# Side-chain changes in an antibody against a RelE/ParE family toxin

The target is a bacterial toxin of the RelE/ParE family, part of a type II toxin-antitoxin system. The binder is an antibody Fv made of a VH and a VL chain, each numbered sequentially from its first residue.

Target sequence: MSYRIEWLRSAVRELNALPVPVAMRIGEAVGRLAEKPRPSGCKKLTGHKDLWRIRIGNYRVIYFIGDAIKLVRIEKVSDRKDAYR

Starting antibody: VH: QVQLVQSGAEVKKPGASVKVSCKASGYDFDTNIISWVRQAPGQGIEWMGWIILESGTTNYAQKVQGRVTMTTDRSTSTAYMDLRSLRSDDTAVYYCARRPNIYYYSSDELLGLNVWGQGTTVTVSS VL: DVVMTQSPLSLPVTLGQPASISCRSSQSLADSDGNNFLNWFQQRPGQSPRRLIYKASNRASGVPDRFSGSGSGTDFTLKISRVEAEDVGFYYCMQYLQYPYTFGGGTKVEIK

Folding the sequences together gives this model.
């Protein structure tokens, strides 16, 4: 009944460029999406088909939810400041 | 199981360059991040930066910024550290050290430079 | 940069007796969850560093239980409960909370 978590290769690289404590916290938050893909504080992205966003500290994770196939796919990990550039 | 094997000792003159290699074996080269550190006599240990082996993305410590280039060769599973414009205070043992890529539920024990190469002594003397 | 200060610089010990090494950071190494991002390394003569302790208090796999780490925030301690001959060498703390990673100056443990 839980969702399968997949990572785009680019999202894995973005995660691993971060400081270890932050990367670990993000990995843990992503893991919780398997049981609850729309946790408190998530936001559906306007203008994007089935893309969602969660925030962990100064970072955001953008992910796809495919309910029919029970899939969460992590598509981007970025610093929130990079969103204003 | 996982091993990092470095190139041999080097003796250089001031102003020259040195390129140290670090060959990974025992698991997928692309799933590792290699840090380079050095240990000068009496100066302790200094982190120089890291490279993500899959993409070649780097992060250099400011002290060596502009003088260091880190690269990879996927066909030989080898990371390289090239230090230019050598000075006598660059005399040190240079180590590569790795951590695996973080995935969700990654073991935190493996993080923070858990596997080290044997070291490469670089001597810079006039 | 986070400055790491170790003491003592040299620690002569008698075999079978305890040893204690201090590490202090210029800022807290704790994240918002209270985890402390500090490693302890052992470097035996002629060898590369070997990690003993991660996250301040967790013993790495294969490390004897005579090694323990404690402390939080800015003050950390490595203890060897009963020093053995193989424990001779240098010990370093390292913070990995943020880049650049920084190390303490090292403590030489030797048998007197």
């Amino acid at each position: 009944m839980s969702y399968r978590i997949e990572w785009l290769r680019s999202a894995v690289r973005e995660l691993n460029a971060l400081p270890v404590p932050v990367a670990m916290r993000i990995g843990e938050a992503v893991g919780r999406l398997a049981e609850k893909p729309r946790p408190s504080g998530c936001k559906k992205l306007t203008g994007h088909k089935d893309l969602w966003r969660i925030r962990i500290g100064n970072y955001r994770v953008i992910y796809f939810i495919g309910d029919a196939i029970k899939l969460v796919r992590i598509e981007k990990v970025s610093d929130r400041k990079d969103a204003y550039r | 199981q996982v091993q990092l094997v470095q190139s041999g000792a080097e003796v250089k003159k001031p102003g020259a360059s040195v390129k140290v290699s670090c060959k990974a074996s025992g698991y997928d080269f692309d799933t590792n991040i290699i840090s380079w550190v050095r240990q000068a006599p009496g100066q302790g240990i200094e982190w120089m930066g890291w490279i993500i082996l899959e993409s070649g993305t780097t992060n250099y410590a400011q002290k060596v910024q502009g003088r260091v280039t880190m690269t990879t060769d996927r066909s030989t599973s080898t990371a390289y550290m090239d230090l230019r414009s050598l000075r006598s205070d660059d005399t040190a043992v240079y180590y590569c050290a790795r951590r695996p890529n973080i995935y969700y539920y990654s073991s935190d024990e493996l993080l923070g430079l858990n596997v080290w190469g044997q070291g490469t002594t670089v001597t810079v003397s006039s | 940069d986070v400055v790491m200060t170790q003491s003592p610089l040299s620690l002569p010990v008698t075999l079978g007796q305890p040893a204690s090494i201090s590490c202090r950071s210029s800022q807290s190494l704790a994240d918002s969850d209270g985890n402390n991002f500090l490693n302890w390394f052992q470097q035996r003569p002629g060898q590369s560093p070997r990690r003993l302790i991660y996250k301040a208090s967790n013993r790495a796999s294969g490390v004897p239980d005579r090694f323990s780490g404690s402390g939080s925030g800015t003050d950390f301690t490595l203890k060897i409960s009963r020093v053995e001959a193989e424990d001779v060498g240098f010990y370093y703390c390292m913070q990995y909370l943020q880049y650049p990673y920084t190390f303490g100056g090292g403590t030489k443990v030797e048998i007197k």

The site is mostly helical, running from the toxin's Arg9 to Gly31 with a short loop at Leu18 and Pro19, and takes in Ile5 and Trp7 from a strand. All structures and binding effects here are model predictions, and experiments might show something different.

Each design makes one change to the template, meaning the best design so far, and is compared with it. Antibody residues are labelled VH or VL; other numbered residues belong to the toxin.

## VH N101L

If VH N101L is made, the antibody is predicted to bind the toxin better. VH Asn101, in CDR-H3, lies against Asn16. Leucine keeps that contact and also reaches Val12, so the gain plausibly comes from replacing a polar amide with a nonpolar group beside a hydrophobic side chain. This design becomes the template.

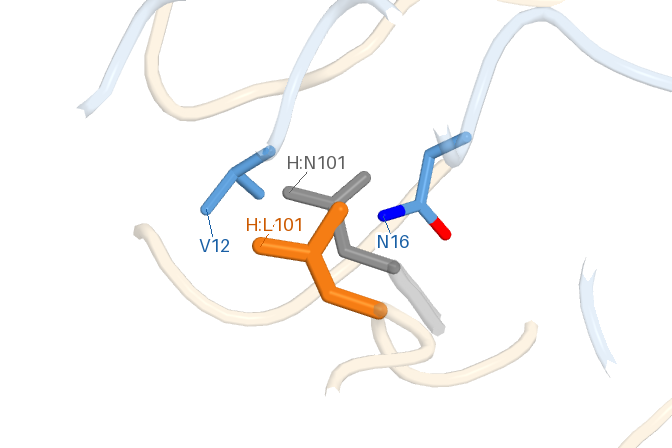
VH N101L beside toxin Val12 and Asn16, with the old side chain in gray, the new one in orange and toxin residues in blue. Each close-up shows one of several predicted models, with close polar atoms joined by dashes; the text goes by what most predictions agree on, which may be fewer bonds.

## VL Q98P

Modeling suggests that, upon VL Q98P, the antibody loses affinity. VL Gln98 in CDR-L3 only grazes Pro19, and proline makes no lasting contact, while VH Ile102 picks up Met24. So small a lost contact hardly explains the result; proline may instead constrain the loop unfavorably. The template keeps glutamine.

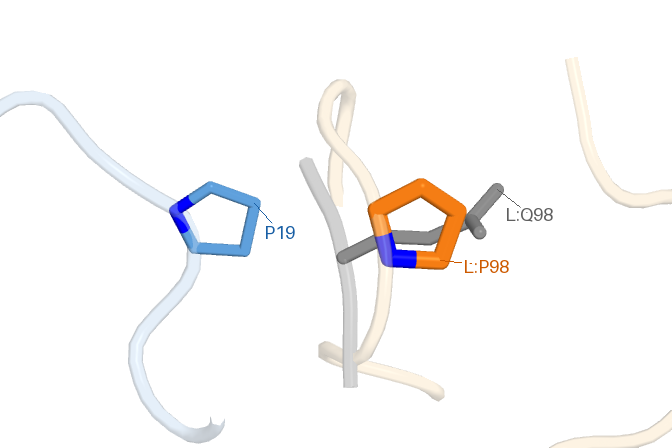
VL Q98P with toxin Pro19.

## VH T57D

VH T57D: no real change in predicted binding. VH Thr57 in CDR-H2 brushes Arg13, whereas aspartate rests against it and forms a salt bridge. VL Ser32 also gains a hydrogen bond to Arg25. An exposed ion pair often earns little more than it costs to strip water from the charges, which may apply here. The change is not kept.

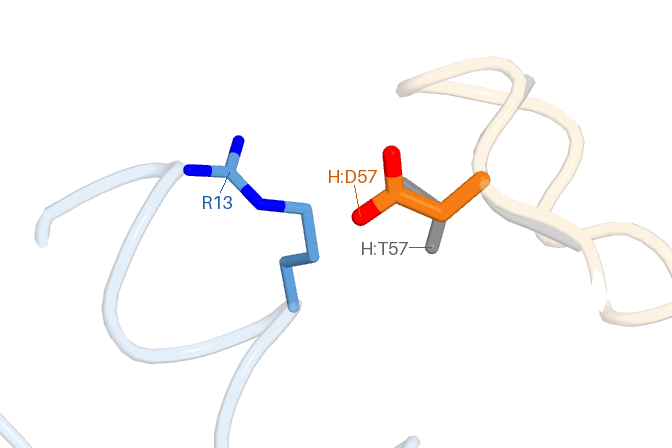
VH T57D with toxin Arg13.

## VH I102N

If VH I102N is made, the antibody is expected to bind far worse. VH Ile102 in CDR-H3 sits against Leu15 and Ala23, and its backbone hydrogen-bonds to Asn16. With asparagine the complex cannot be modelled reliably, so there are no new contacts to read. A polar amide is probably a poor match for this nonpolar patch. Isoleucine stays.

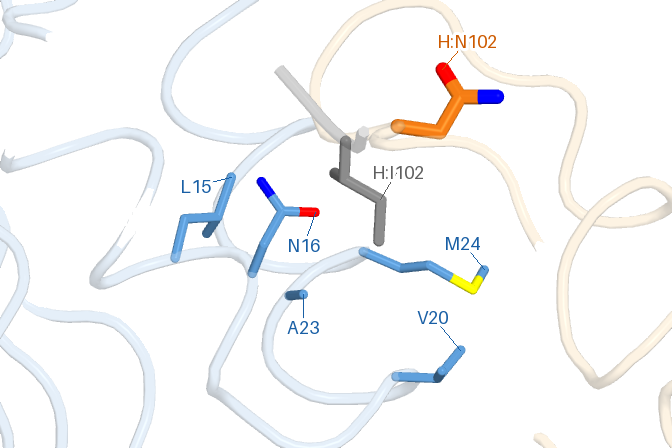
VH I102N with toxin Leu15, Asn16, Val20, Ala23 and Met24.

## VL S32Q

Modeling suggests that, upon VL S32Q, the antibody retains about the same affinity. VL Ser32 in CDR-L1 is at the edge of Arg25's reach in this template, and the longer glutamine lies against that arginine. VH Thr57 also meets Arg13, and VH Ile102 meets Met24. These added contacts bring no clear benefit, and the template stands.

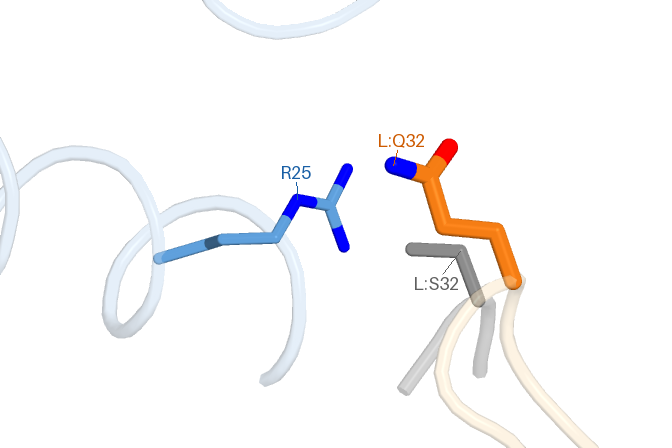
VL S32Q with toxin Arg25.

## VH Y105H

VH Y105H: predicted binding stays about level. VH Tyr105 in CDR-H3 skims Gly27 and Glu28, and the smaller histidine has no consistent contact with the toxin. The tyrosine ring seems to contribute little direct binding, so there is little to lose. The change is not carried forward.

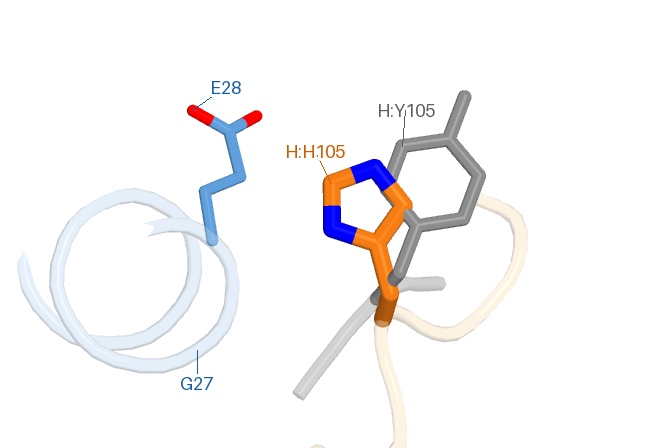
VH Y105H with toxin Gly27 and Glu28.

## VH I33L

If VH I33L is made, the antibody is predicted to bind about equally well. VH Ile33 in CDR-H1 rests on Asn16, which leucine only just reaches. Elsewhere, VH Tyr105 settles against Glu28, and VL Asp31 loses its salt bridge to Arg25. Leucine has the same size and nonpolar character as isoleucine, which may be enough here. The template keeps isoleucine.

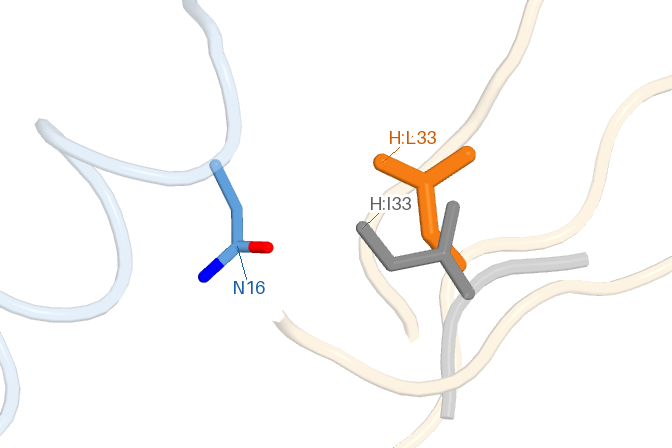
VH I33L with toxin Asn16.

## VH I52Q

Modeling suggests that, upon VH I52Q, the antibody gains affinity. In the template, VH Ile52 of CDR-H2 touches Asn16. Glutamine preserves this contact, lies along Arg13 and hydrogen-bonds to the Arg13 backbone, while nearby VH Thr57 also closes on Arg13.

A flexible amide probably suits this polar stretch of helix because it can both pack and hydrogen-bond, whereas the isoleucine side chain can only pack. This design becomes the template.

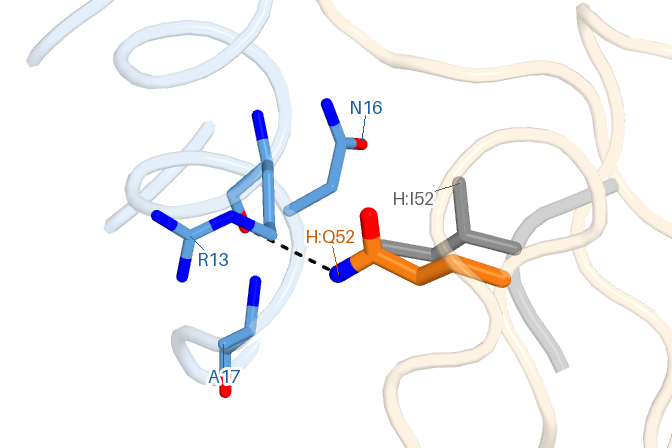
VH I52Q with toxin Arg13, Asn16 and Ala17.

## VH E54D

VH E54D: essentially the same predicted binding. In this template, VH Glu54 of CDR-H2 lies against Arg9 and forms a salt bridge with it. Aspartate, one methylene shorter, gives up the packing but holds the bridge, suggesting that the extra length matters little. Glutamate remains.

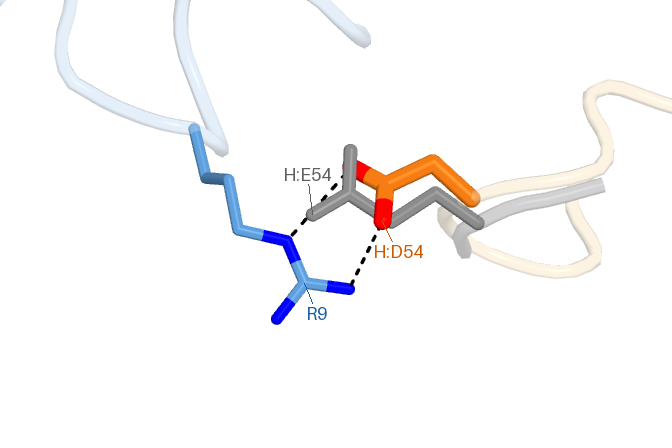
VH E54D with toxin Arg9.

## VL F37W

If VL F37W is made, the antibody is predicted to bind better. VL Phe37 in CDR-L1 rests on Pro21, and the larger tryptophan ring covers both Pro21 and Val20. VH Ile102 also gains contact with Val20, and VL Ser32 hydrogen-bonds to Arg25. In exchange, VH Asp108 leaves Met24 and VL Asp31 loses its salt bridge to Arg25.

Fuller burial of the nonpolar surface around Val20 is a likely source of the gain. This design becomes the template, now carrying VH N101L, VH I52Q and VL F37W.

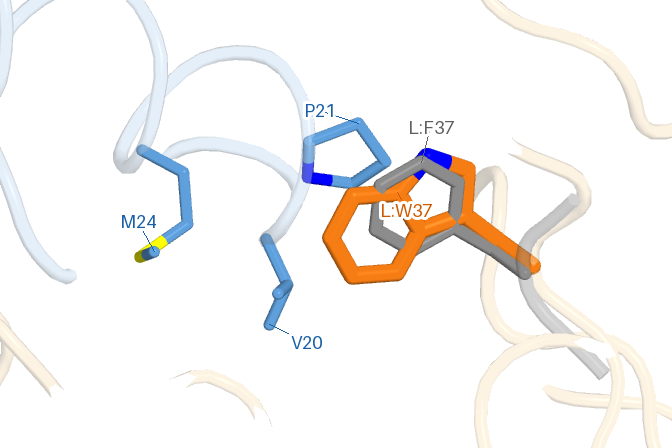
VL F37W with toxin Val20, Pro21 and Met24.

## VH E54D with VL Trp37 in place

Modeling suggests that, upon VH E54D in the updated template, the antibody retains its affinity. Glutamate and aspartate each form the salt bridge to Arg9. As before, either acid appears to serve, and the template is unchanged.

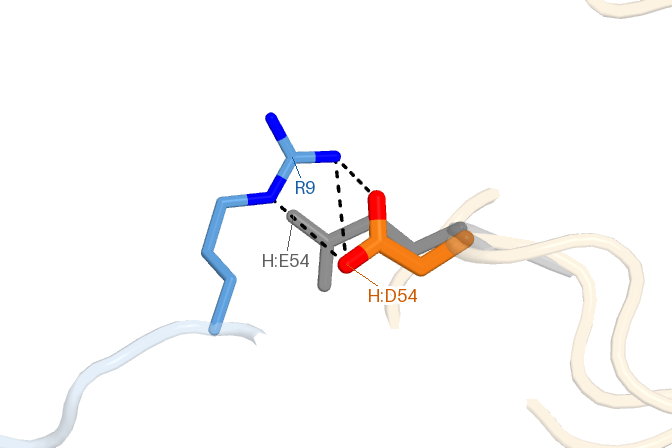
VH E54D with toxin Arg9.

## VH R99F

VH R99F: a far worse binder by prediction. VH Arg99 in CDR-H3 hydrogen-bonds to Asn16 and lies against Val20. Phenylalanine still meets Val20 but cannot make the hydrogen bond. VH Ile102 also loses Val20, and VH Arg74 comes close to the similarly charged Arg9.

The likely lesson is that an aromatic ring cannot stand in for a polar partner of Asn16, though the surrounding shifts may add to the cost. Arginine stays.

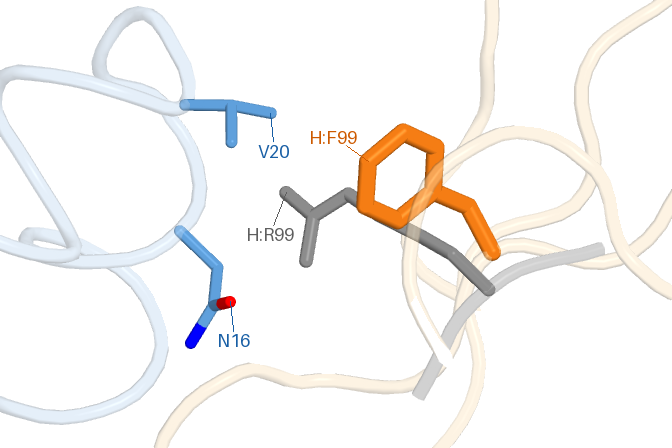
VH R99F with toxin Asn16 and Val20.

## VH Y103V

If VH Y103V is made, the antibody is expected to bind about as well as the template. VH Tyr103 in CDR-H3 contacts Val12. Valine contacts both Val12 and Trp7, while VH Ile102 slips off Val20. A small nonpolar side chain apparently serves here as well as an aromatic one. The change is not adopted.

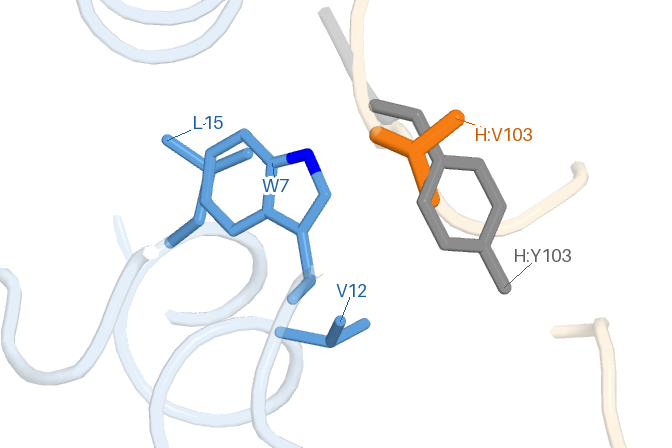
VH Y103V with toxin Trp7, Val12 and Leu15.

## VH I102N with VH Gln52 and VL Trp37 in place

Modeling suggests that, upon VH I102N in this template, the antibody loses much of its affinity. VH Ile102 now nestles among Leu15, Val20, Ala23 and Met24. Asparagine keeps the backbone hydrogen bond to Asn16, but of that nonpolar patch it touches only Met24.

Because the hydrogen bond survives, the loss points to hydrophobic packing as the main contribution of this side chain, consistent with the earlier asparagine design. Isoleucine is retained.

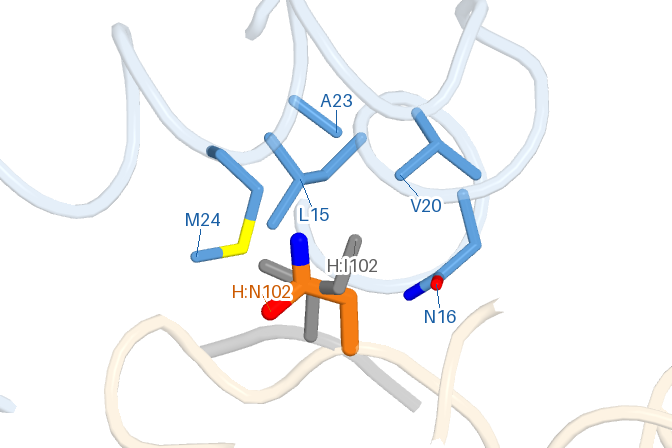
VH I102N with toxin Leu15, Asn16, Val20, Ala23 and Met24.

## VL S32Q with VH Gln52 and VL Trp37 in place

VL S32Q: no appreciable change in predicted binding. VL Ser32 hydrogen-bonds to Arg25 in this template, and glutamine does the same. Either neutral polar side chain seems adequate beside this arginine, so serine remains.

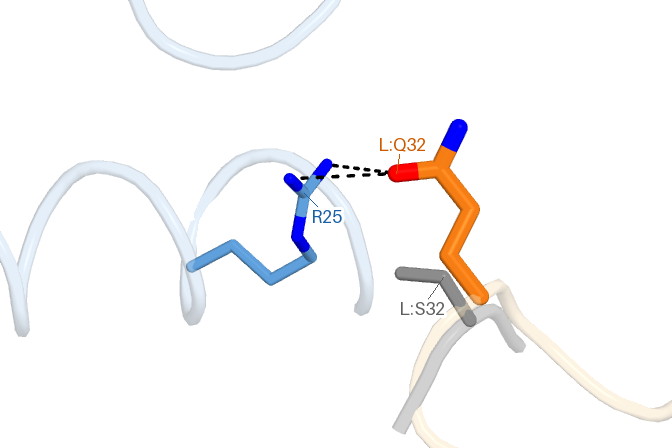
VL S32Q with toxin Arg25.

## VL L97V

If VL L97V is made, the antibody is predicted to bind about equally well. At this CDR-L3 position, both leucine and valine make only glancing contact with Pro19 and Pro21. VH Ile102 loses Val20 and VL Ser32 loses its hydrogen bond to Arg25, without evident cost. The position looks peripheral, and the template keeps leucine.

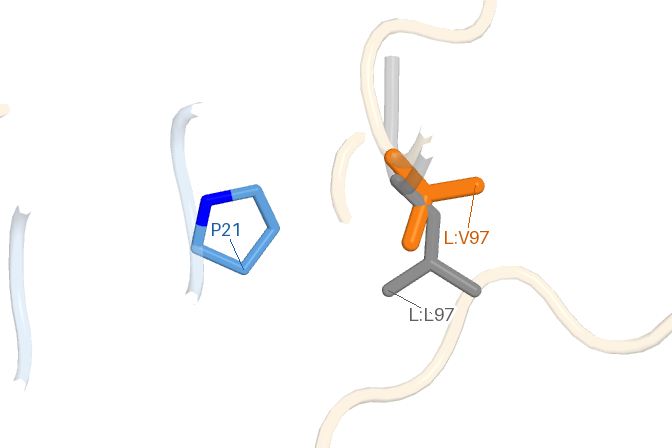
VL L97V with toxin Pro21.

## VH I33G

Modeling suggests that, upon VH I33G, the antibody loses affinity. VH Ile33 rests on Asn16, whereas glycine has no side chain and makes no stable contact. VH Trp50 shifts from Ala17 to Asn16, and VH Arg99 loses its contact with Val20.

Leucine was tolerated here despite hardly reaching Asn16, so the position may matter mainly as bulk that holds neighboring side chains in place. The change is not kept.

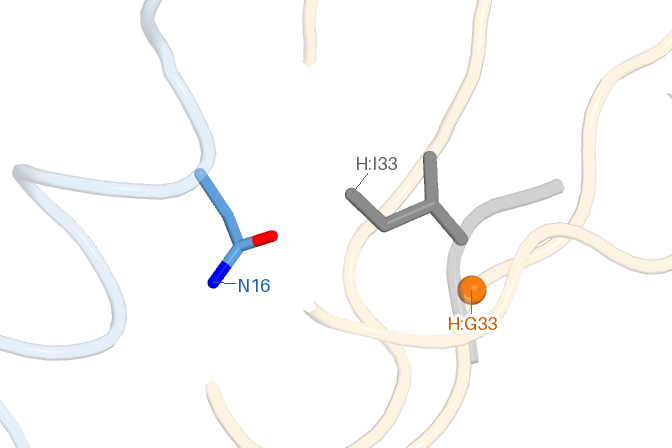
VH I33G with toxin Asn16.

## The resulting antibody

The best design carries VH N101L, VH I52Q and VL F37W. It is predicted to bind far better than the starting antibody, and its interface is modelled with confidence.

Final sequence: VH: QVQLVQSGAEVKKPGASVKVSCKASGYDFDTNIISWVRQAPGQGIEWMGWIQLESGTTNYAQKVQGRVTMTTDRSTSTAYMDLRSLRSDDTAVYYCARRPLIYYYSSDELLGLNVWGQGTTVTVSS VL: DVVMTQSPLSLPVTLGQPASISCRSSQSLADSDGNNWLNWFQQRPGQSPRRLIYKASNRASGVPDRFSGSGSGTDFTLKISRVEAEDVGFYYCMQYLQYPYTFGGGTKVEIK

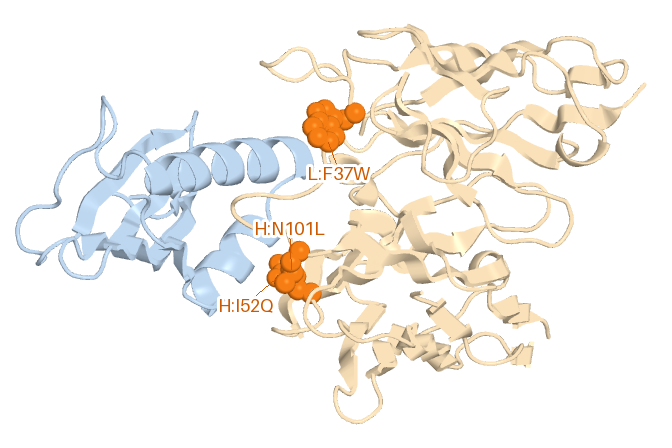
The whole final complex, with the toxin in pale blue, the antibody in pale orange and the side chains that differ from the start as orange spheres.

## What this toxin wants from a binder

The predictions favor nonpolar cover over the toxin's hydrophobic surface. VH Ile102 is central, filling the patch formed by Leu15, Val20, Ala23 and Met24. They also favor a large aromatic at VL 37, tryptophan over phenylalanine, across Val20 and Pro21, and leucine over asparagine at VH 101, near Val12 and Asn16.

Around Arg13 and Asn16, they favor side chains that can hydrogen-bond as well as pack: VH Gln52 for the Arg13 backbone and VH Arg99 for Asn16. An aliphatic side chain at VH 33, isoleucine or leucine, appears to support this region.

Other positions allow more choice. Either acid at VH 54 pairs with Arg9, serine or glutamine at VL 32 suits Arg25, and tyrosine or valine at VH 103 covers Val12. An added salt bridge to Arg13 from VH 57 brings no predicted gain.

The changes to avoid, by these predictions, are above all a polar amide at VH 102 and phenylalanine at VH 99, followed by glycine at VH 33 and proline at VL 98.